A binder for this site has to cover exposed hydrophobic side chains while also satisfying the charged groups among them. The target is small ribosomal subunit protein bS16 from the Parcubacteria group. Its strands and a helix supply leucines, an isoleucine and aromatic rings, but the same helix carries an aspartate, and the adjoining loops present arginine and lysine. Burying such charges without polar partners is costly.

Target sequence: MLTIRLQRVGRANDPNFRVVVVESKRAPRSGSFIEVLGSYNPRGKRTIQLKENRIRHWISHGAQTSATVHNLLVDAKIIEGKKRPV

Starting nanobody: QVQLQESGGGLVQAGGSLTLSCAVSGLTFSSLDMGWFRQAPGKEREFVAAINRILSVTYYTDSVKGRFTISRDNAKNTVFLQMNSLKPEDTAVYYCAANTKFTEVDYSREEAYPYWGQGTQVTVSS

Predicted starting complex, target first:
């Protein structure tokens, strides 16, 4: 099963995140992913970058989204729907 | 009709604690980044703390780090500011603010927040 989720990267005191598509049957902590679909840097100014066309591609091919990513995509107007509890 | 309503302010002795609350209506709370600002008499309003909508990552101005904790409860549409080890210099009107912008946000700037509460007074006596 393909899943789009946030992956924490960077140092323990300096977290950054990537939006990635992964095979959910594998170990989630291995750092293994198929493609980077965006970034989220919460330090200082918050920045969010999303590769909209790549995200739509993977969703159209059956990728699921974590609740956090689903809500992010609704806010970004990349998908429609109600926000999910997180 | 958007409303941000602060509560929990009051008079407290130095070293004491207060919890501020801000209830939000008229917006989808889980789509908001929330902030607290304060304005002391005769001074410009300054950033205190923020909590974003994504993984609830928090930010603090240096003078409150370790003493103040911002948190949110999406089920109650409420953001909180726990203030511990209060000092007389913390005396101010505290404002809750909400940001709906998605992409790039400078949380420390008032311009990032289109929605504001009316403020609640916090007075710390020496």
């Amino acid at each position: 099963m393909l899943t789009i989720r946030l992956q924490r990267v960077g140092r323990a005191n300096d977290p950054n995140f990537r939006v990635v598509v992964v095979e959910s049957k594998r170990a989630p902590r291995s750092g293994s992913f198929i493609e980077v679909l965006g970034s989220y840097n919460p330090r200082g100014k918050r920045t969010i970058q999303l590769k909209e066309n790549r995200i739509r591609h993977w969703i159209s091919h059956g990728a699921q989204t974590s609740a956090t990513v689903h809500n992010l995509l609704v806010d970004a107007k990349i998908i429609e729907g109600k926000k999910r509890p997180v | 009709q958007v409303q941000l309503q602060e509560s929990g302010g009051g008079l407290v002795q130095a070293g004491g604690s207060l919890t501020l609350s801000c209830a939000v209506s008229g917006l989808t709370f889980s789509s908001l980044d929330m902030g607290w600002f304060r304005q002391a008499p005769g001074k410009e309003r300054e950033f205190v703390a923020a909590i974003n909508r994504i993984l609830s990552v928090t930010y603090y101005t240096d003078s409150v780090k370790g003493r103040f904790t911002i948190s949110r409860d999406n089920a109650k549409n409420t953001v909180f500011l726990q203030m511990n080890s209060l000092k007389p210099e913390d005396t101010a009107v505290y404002y809750c603010a909400a940001n709906t912008k998605f992409t790039e946000v400078d949380y420390s700037r008032e311009e990032a927040y289109p929605y504001w509460g009316q403020g609640t007074q916090v007075t710390v006596s020496s």

Every structure and every effect on binding described here is computed, not measured. Residues are numbered sequentially along each chain, without an antibody numbering scheme.

In the starting model, the nanobody's CDR1 makes polar contacts with target Arg46, Asp75 and Lys83. CDR2 lies against the strands and target Pro42, while CDR3 follows the loop around target Arg46 and reaches the helix. Each mutant is built on the best design so far, the incumbent, and compared with it.

The first mutant is N52D/E104R. Binder Asn52 hydrogen-bonds to target Tyr40, and binder Glu104 rests against target Thr47. The pair scores far above the start and becomes the incumbent. Asp52 and Arg104 keep those same contacts. Nearby, binder Ile54 gains contact with target Arg46 and binder Leu55 with target Tyr40, although Ser30 and Ile54 of the binder give up some hydrogen bonding. An acid near Arg46 may be favorable, but the contributions of the two changes cannot be separated.

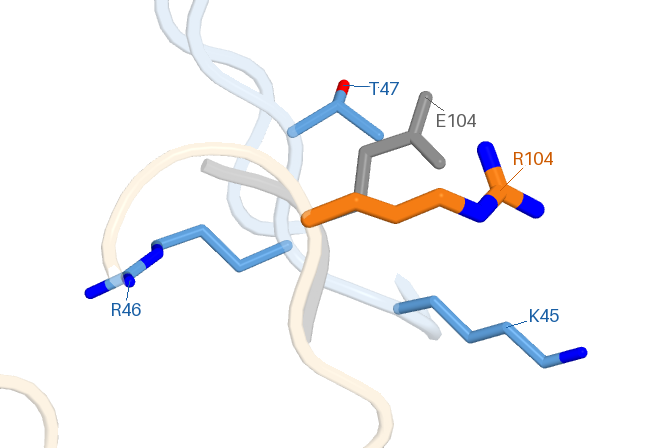
E104R is shown with the old side chain in gray, the new one in orange, and target Lys45, Arg46 and Thr47 in blue. Only one of the repeated predictions is pictured each time, with dashes for its possible hydrogen bonds; the text goes by what most predictions agree on, which may be fewer bonds.

F102H alters a CDR3 residue whose ring sits among target Ile48, Leu50, Leu72, Asp75 and Ala76 and whose backbone bonds to target Arg46. The modelled interaction gets much weaker, and the mutant cannot be placed reliably on the target. Histidine is also aromatic, but is probably too polar for this largely hydrocarbon patch.

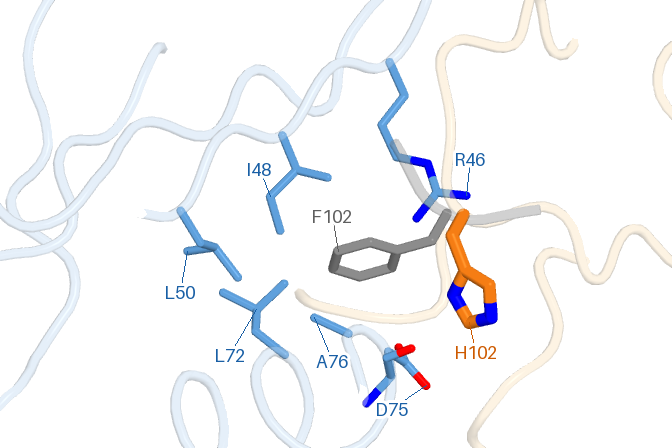
F102H is shown with target Arg46, Ile48, Leu50, Leu72, Asp75 and Ala76.

Farther along CDR3, Y107N replaces a tyrosine that lies against target Arg46 and hydrogen-bonds to it. This mutant scores far below the incumbent. Asn107 makes no lasting contact with the target, and the hydrogen bonds of binder Thr103 and Arg104 rearrange. The lost contacts need not be the cause, since a small polar residue may simply support the loop less well than a larger, more hydrophobic one.

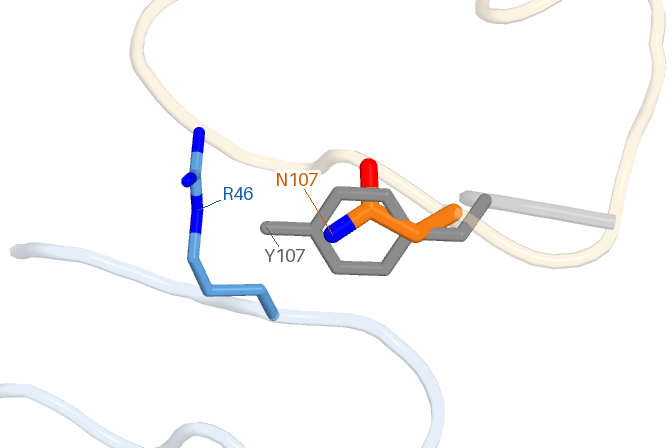
Y107N appears beside target Arg46.

In CDR1, S31R changes a serine that hydrogen-bonds to target Asp75 and Lys83. The modelled interface deteriorates sharply, leaving no trustworthy arrangement of the complex. Arginine could in principle pair with the aspartate, but it is likely too long for this space and would bring positive charge toward the lysine.

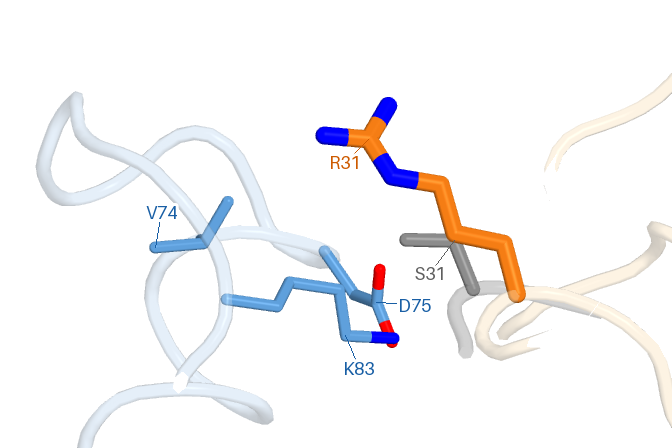
S31R is drawn with target Val74, Asp75 and Lys83.

R53Y/Y59F makes two changes in CDR2. Binder Arg53 forms a salt bridge with target Asp75 while lying near the like charge of target Arg46, and binder Tyr59 rests on target Pro42 and bonds to its backbone. The result is a far weaker modelled interaction. Tyr53 touches and hydrogen-bonds to Asp75, while Phe59 meets target Pro42 and Arg43 but has no hydroxyl to offer the backbone. Binder Ile54 also loses target Ile48. Giving up the salt bridge, the hydroxyl or both may outweigh any relief of charge repulsion.

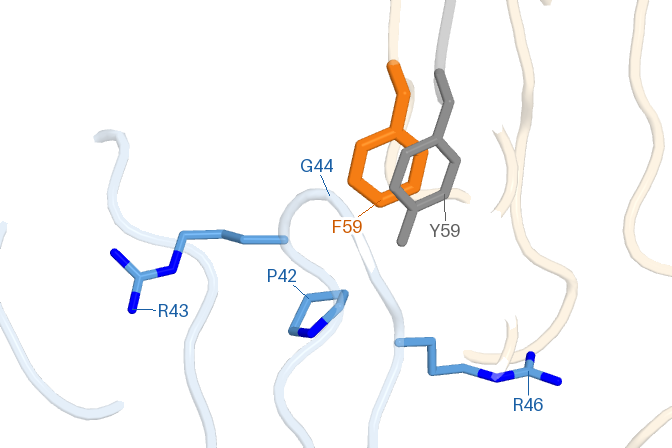
Y59F is shown near target Pro42, Arg43, Gly44 and Arg46.

I54E/V57T acts on the same loop, where Ile54 contacts target Tyr40, Arg46, Ile48 and Leu72, and Val57 touches target Pro42. It scores far below the incumbent, with no dependable binding geometry. Burying a glutamate among hydrophobic groups is a plausible cause, though the added polarity of threonine could contribute.

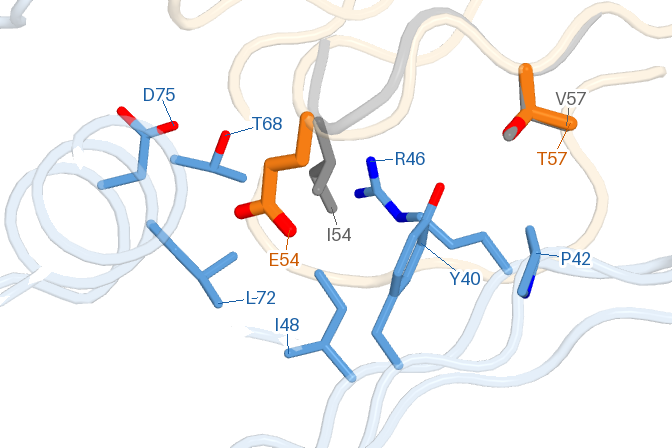
I54E/V57T is overlaid on the earlier design's pose, with target Tyr40, Pro42, Arg46, Ile48 and Leu72 among the residues drawn.

Y107L returns to the binder tyrosine that contacts and hydrogen-bonds to target Arg46. The modelled interface improves, and this mutant becomes the incumbent. Leu107 itself only grazes target Gly44. However, binder Asp52 now forms a salt bridge with Arg46, and binder Thr103 settles against target Ile48, while CDR3 loses some packing on target Lys45 and Thr47. Leucine may preserve hydrophobic bulk that asparagine lacks while letting Arg46 take a new partner. A change can thus matter mainly through its neighbors.

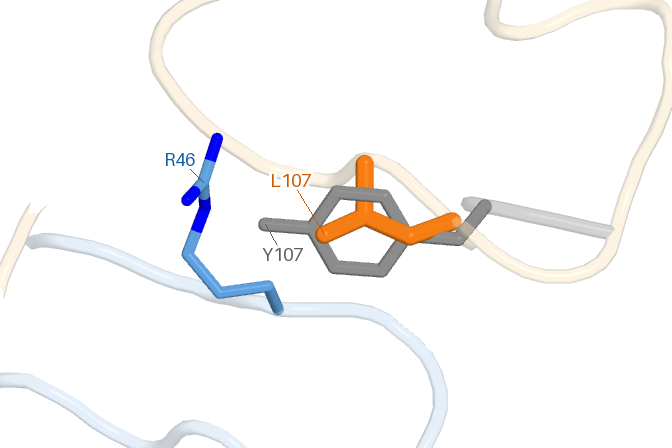
Y107L appears beside target Arg46.

L55G removes the CDR2 side chain that covers target Leu6, Phe17 and Tyr40. The modelled interaction becomes far weaker, and no convincing complex emerges. Glycine presumably leaves this strand surface uncovered and makes the loop more flexible.

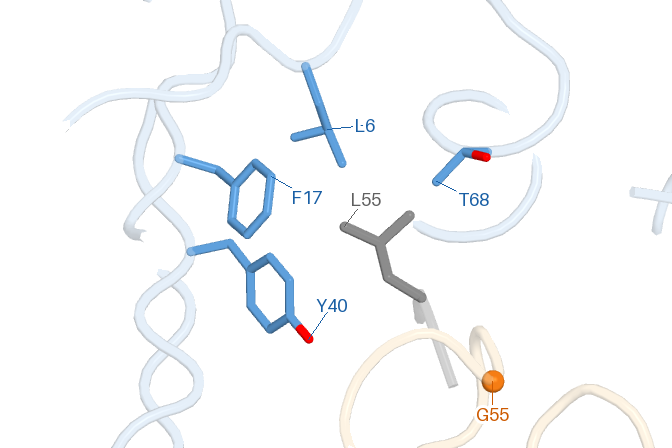
L55G is laid onto the earlier design's pose beside target Leu6, Phe17, Tyr40 and Thr68.

I54T puts threonine in place of the binder isoleucine that touches target Tyr40, Arg46, Ile48 and Leu72. The mutant scores far below the incumbent. Thr54 still reaches Tyr40 and Leu72 but not Arg46 or Ile48, and CDR3 loses hydrogen bonds to the target backbone. Both residues branch at the beta carbon, which suggests that this position needs nonpolar reach as well as a branched shape.

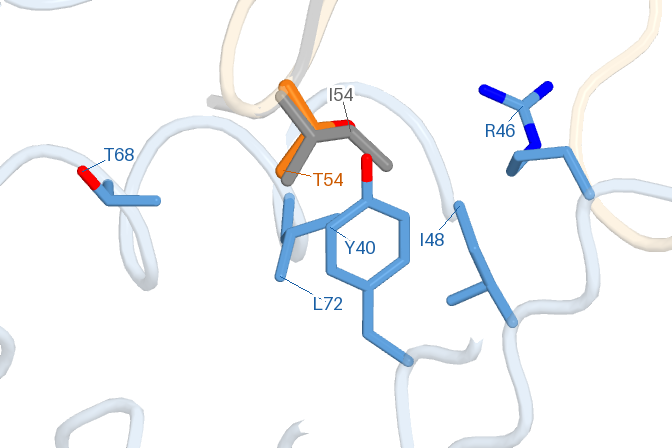
I54T is shown with target Tyr40, Arg46, Ile48, Thr68 and Leu72.

T103W changes a CDR3 threonine that leans on target Ile48 and hydrogen-bonds to its backbone. The modelled interaction gets stronger, so the change is carried forward. Trp103 pairs backbone to backbone with Ile48 and spreads over target Ile48, Leu50 and Ala76, taking over the Leu50 contact from binder Phe102. The broad indole ring probably covers enough nonpolar surface to offset a lost backbone bond between binder Arg104 and target Arg46.

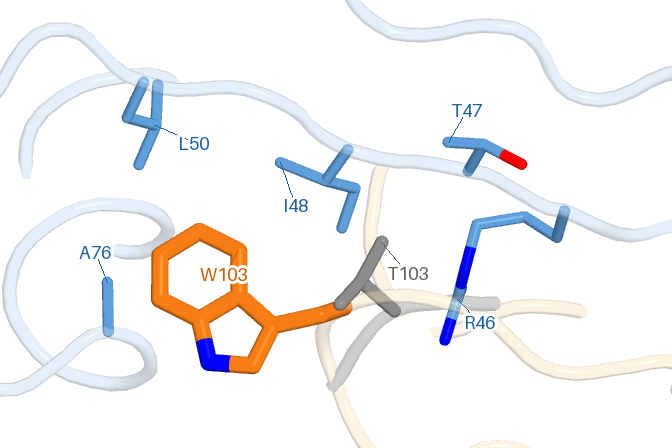
T103W is drawn with target Arg46, Thr47, Ile48, Leu50 and Ala76.

D52F replaces the binder aspartate that bonds to target Tyr40 and pairs with target Arg46. The modelled interface deteriorates greatly, and the nanobody's placement becomes uncertain. A phenyl ring can supply neither polar interaction, and its bulk may also crowd the site.

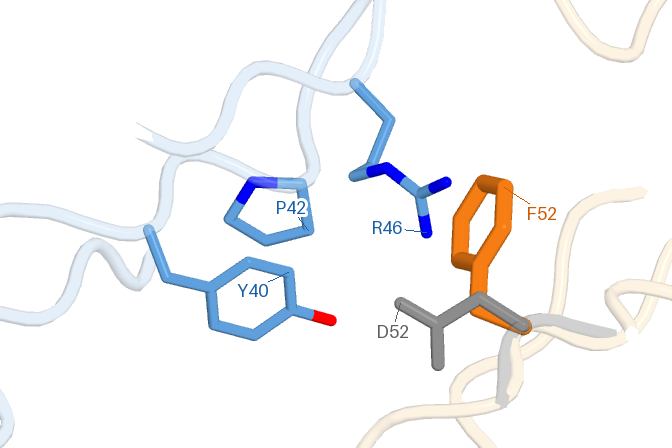
D52F is overlaid on the earlier design's pose near target Tyr40, Pro42 and Arg46.

In D33N/R104K, the binder residues concerned are Asp33, which forms a salt bridge with target Arg46, and Arg104, which lies against target Lys45 despite their like charges. This combination scores far below the incumbent and yields no reliable complex. Lysine preserves a charge whereas asparagine removes one, so the lost salt bridge is the likelier explanation, though neither change is tested alone.

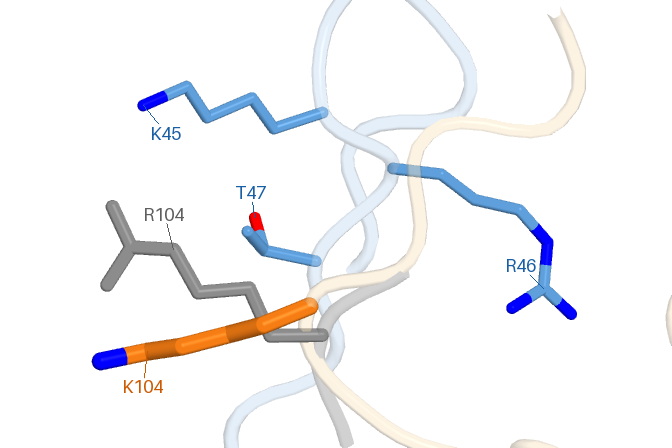
R104K is shown beside target Lys45, Arg46 and Thr47.

F102N revisits the binder phenylalanine, which now contacts target Ile48, Leu72, Asp75 and Ala76 and retains its backbone bond to target Arg46. The modelled interaction is much weaker, with no well-defined position for the nanobody. As with histidine, a smaller and more polar side chain seems unable to serve this patch, even with binder Trp103 beside it.

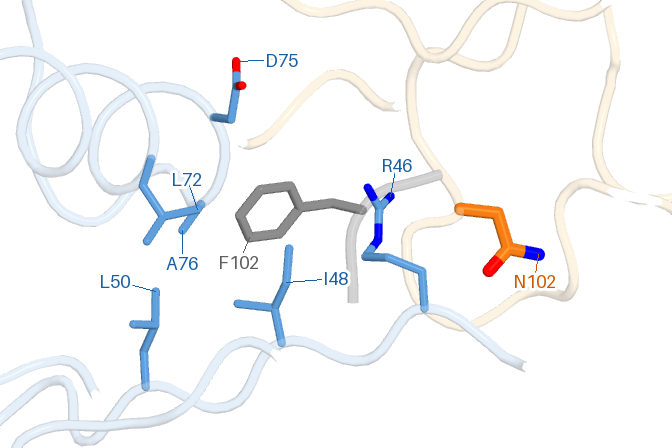
F102N is laid onto the earlier design's pose with target Arg46, Ile48, Leu50, Leu72, Asp75 and Ala76.

D33Q/F102N combines that change at the hydrophobic patch with glutamine in place of binder Asp33, the salt-bridge partner of target Arg46. It scores far below the incumbent, and its docking is again unresolved. Because F102N has such an effect by itself, this mutant says little about glutamine.

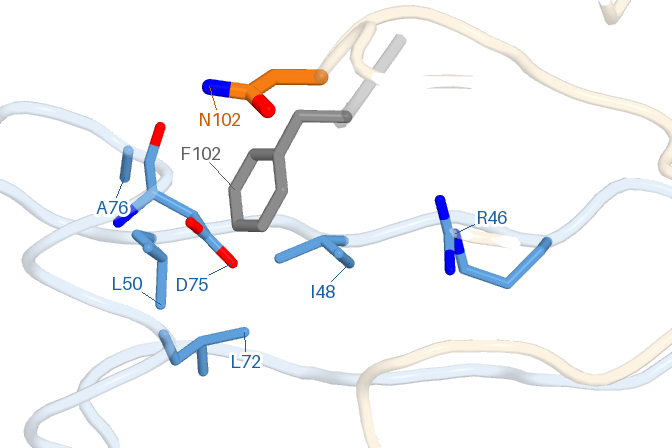
The F102N change of D33Q/F102N is overlaid on the earlier design's pose with target Arg46, Ile48, Leu50, Leu72, Asp75 and Ala76.

L55F introduces an aromatic ring where the binder's leucine meets target Leu6, Phe17 and Tyr40. The modelled interface deteriorates markedly. Phe55 touches the same residues, but target Arg46 loses its salt bridge to binder Asp52 and its contact with binder Ile54, and binder Ser30 no longer bonds to target Lys83. The larger ring may displace its neighbors. Together with the glycine result, this suggests a narrow tolerance for size and shape.

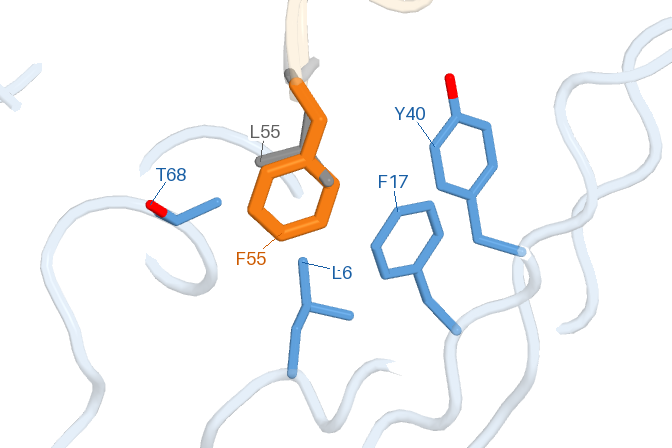
L55F is shown with target Leu6, Phe17, Tyr40 and Thr68.

L55G/W103I changes both the binder leucine on target Leu6, Phe17 and Tyr40 and the binder tryptophan on target Ile48, Leu50 and Ala76. The modelled interaction gets far weaker, and no credible binding mode is found. L55G alone does the same to an earlier incumbent, so the effect of Ile103 remains unknown.

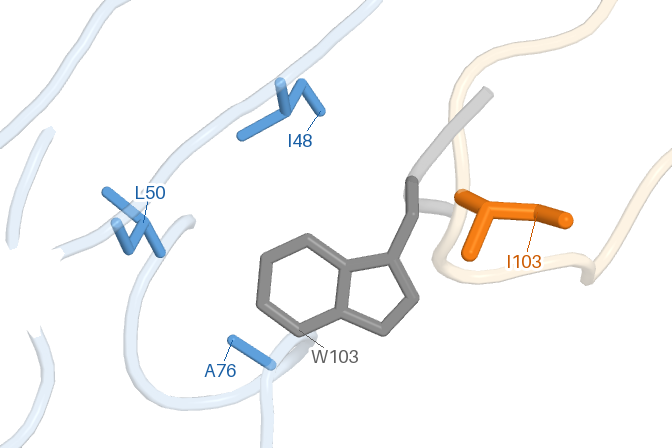
W103I is laid onto the earlier design's pose beside target Ile48, Leu50 and Ala76.

K101D reverses the charge of a CDR3 residue that bonds to target Arg46 through its backbone. The mutant scores below the incumbent. Asp101 makes only glancing contact with Arg46. Binder Arg104 and Val105 gain contacts with the target loop, but binder Trp103 loses its backbone pairing and binder Ile54 loses target Arg46 and Leu72. The loops appear to shift, and an added acid is unlikely to help unless it can point toward its partner.

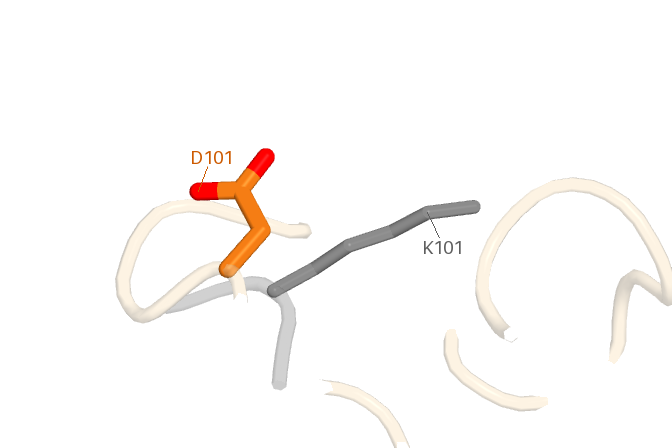
K101D is shown with no target residue close enough to be drawn.

S31N places an amide where the binder's serine hydrogen-bonds to target Asp75 and Lys83. The modelled interface deteriorates severely. Asn31 keeps the bond to Lys83 but not to Asp75, and binder Arg53 now lies near the like charge of that lysine. The binder also loses its Asp52 salt bridge and Trp103 backbone pairing. With arginine faring poorly here too, the position probably calls for a very small polar group.

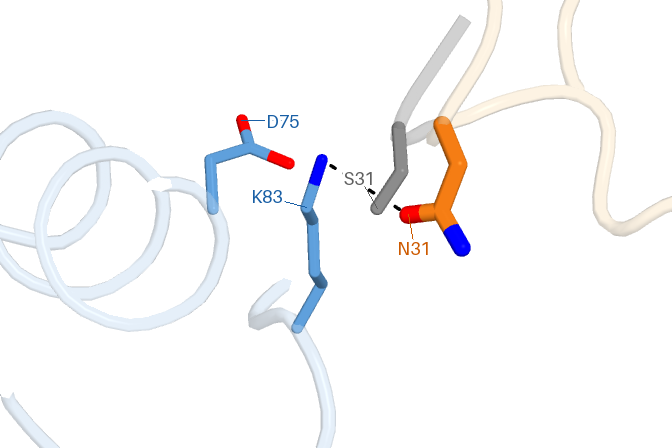
S31N is drawn with target Asp75 and Lys83.

The best design overall carries N52D/T103W/E104R/Y107L. It scores far above the starting nanobody, and its interface is predicted with confidence.

Final sequence: QVQLQESGGGLVQAGGSLTLSCAVSGLTFSSLDMGWFRQAPGKEREFVAAIDRILSVTYYTDSVKGRFTISRDNAKNTVFLQMNSLKPEDTAVYYCAANTKFWRVDLSREEAYPYWGQGTQVTVSS

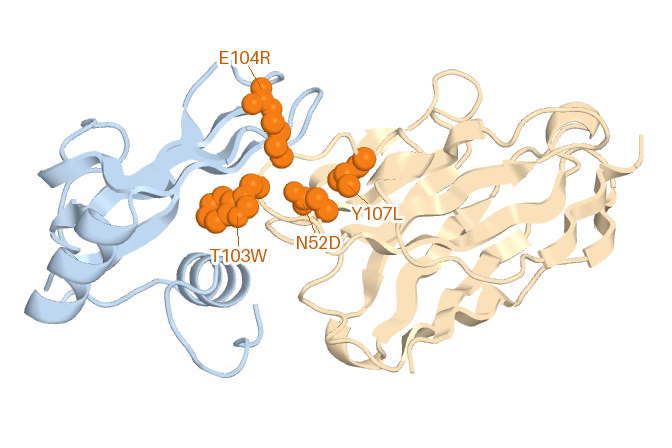
The whole final complex is shown with the target in pale blue, the binder in pale orange, and the side chains that differ from the start as orange spheres.

The predictions favor a binder with closely fitted hydrophobic side chains in two places. In CDR3, Phe102 and Trp103 lay large rings over the surface formed by target Ile48, Leu50, Leu72 and Ala76. In CDR2, the medium-sized aliphatic residues Ile54 and Leu55 cover target Tyr40 and its hydrophobic neighbors. Around these, the models favor binder Asp33 and Asp52 as partners for target Arg46, and a small binder Ser31 between target Asp75 and Lys83. They also support keeping binder Arg53 and Tyr59, although the evidence for these, as for Asp33 and Arg104, comes only from paired changes. At binder position 107, leucine is preferred to tyrosine or asparagine despite making little contact.

The changes to avoid in the binder, by these predictions, are polar side chains at 54 or 102, glycine or phenylalanine at 55, longer side chains at 31, an acid at 101, and removal of the acids that already meet target Arg46.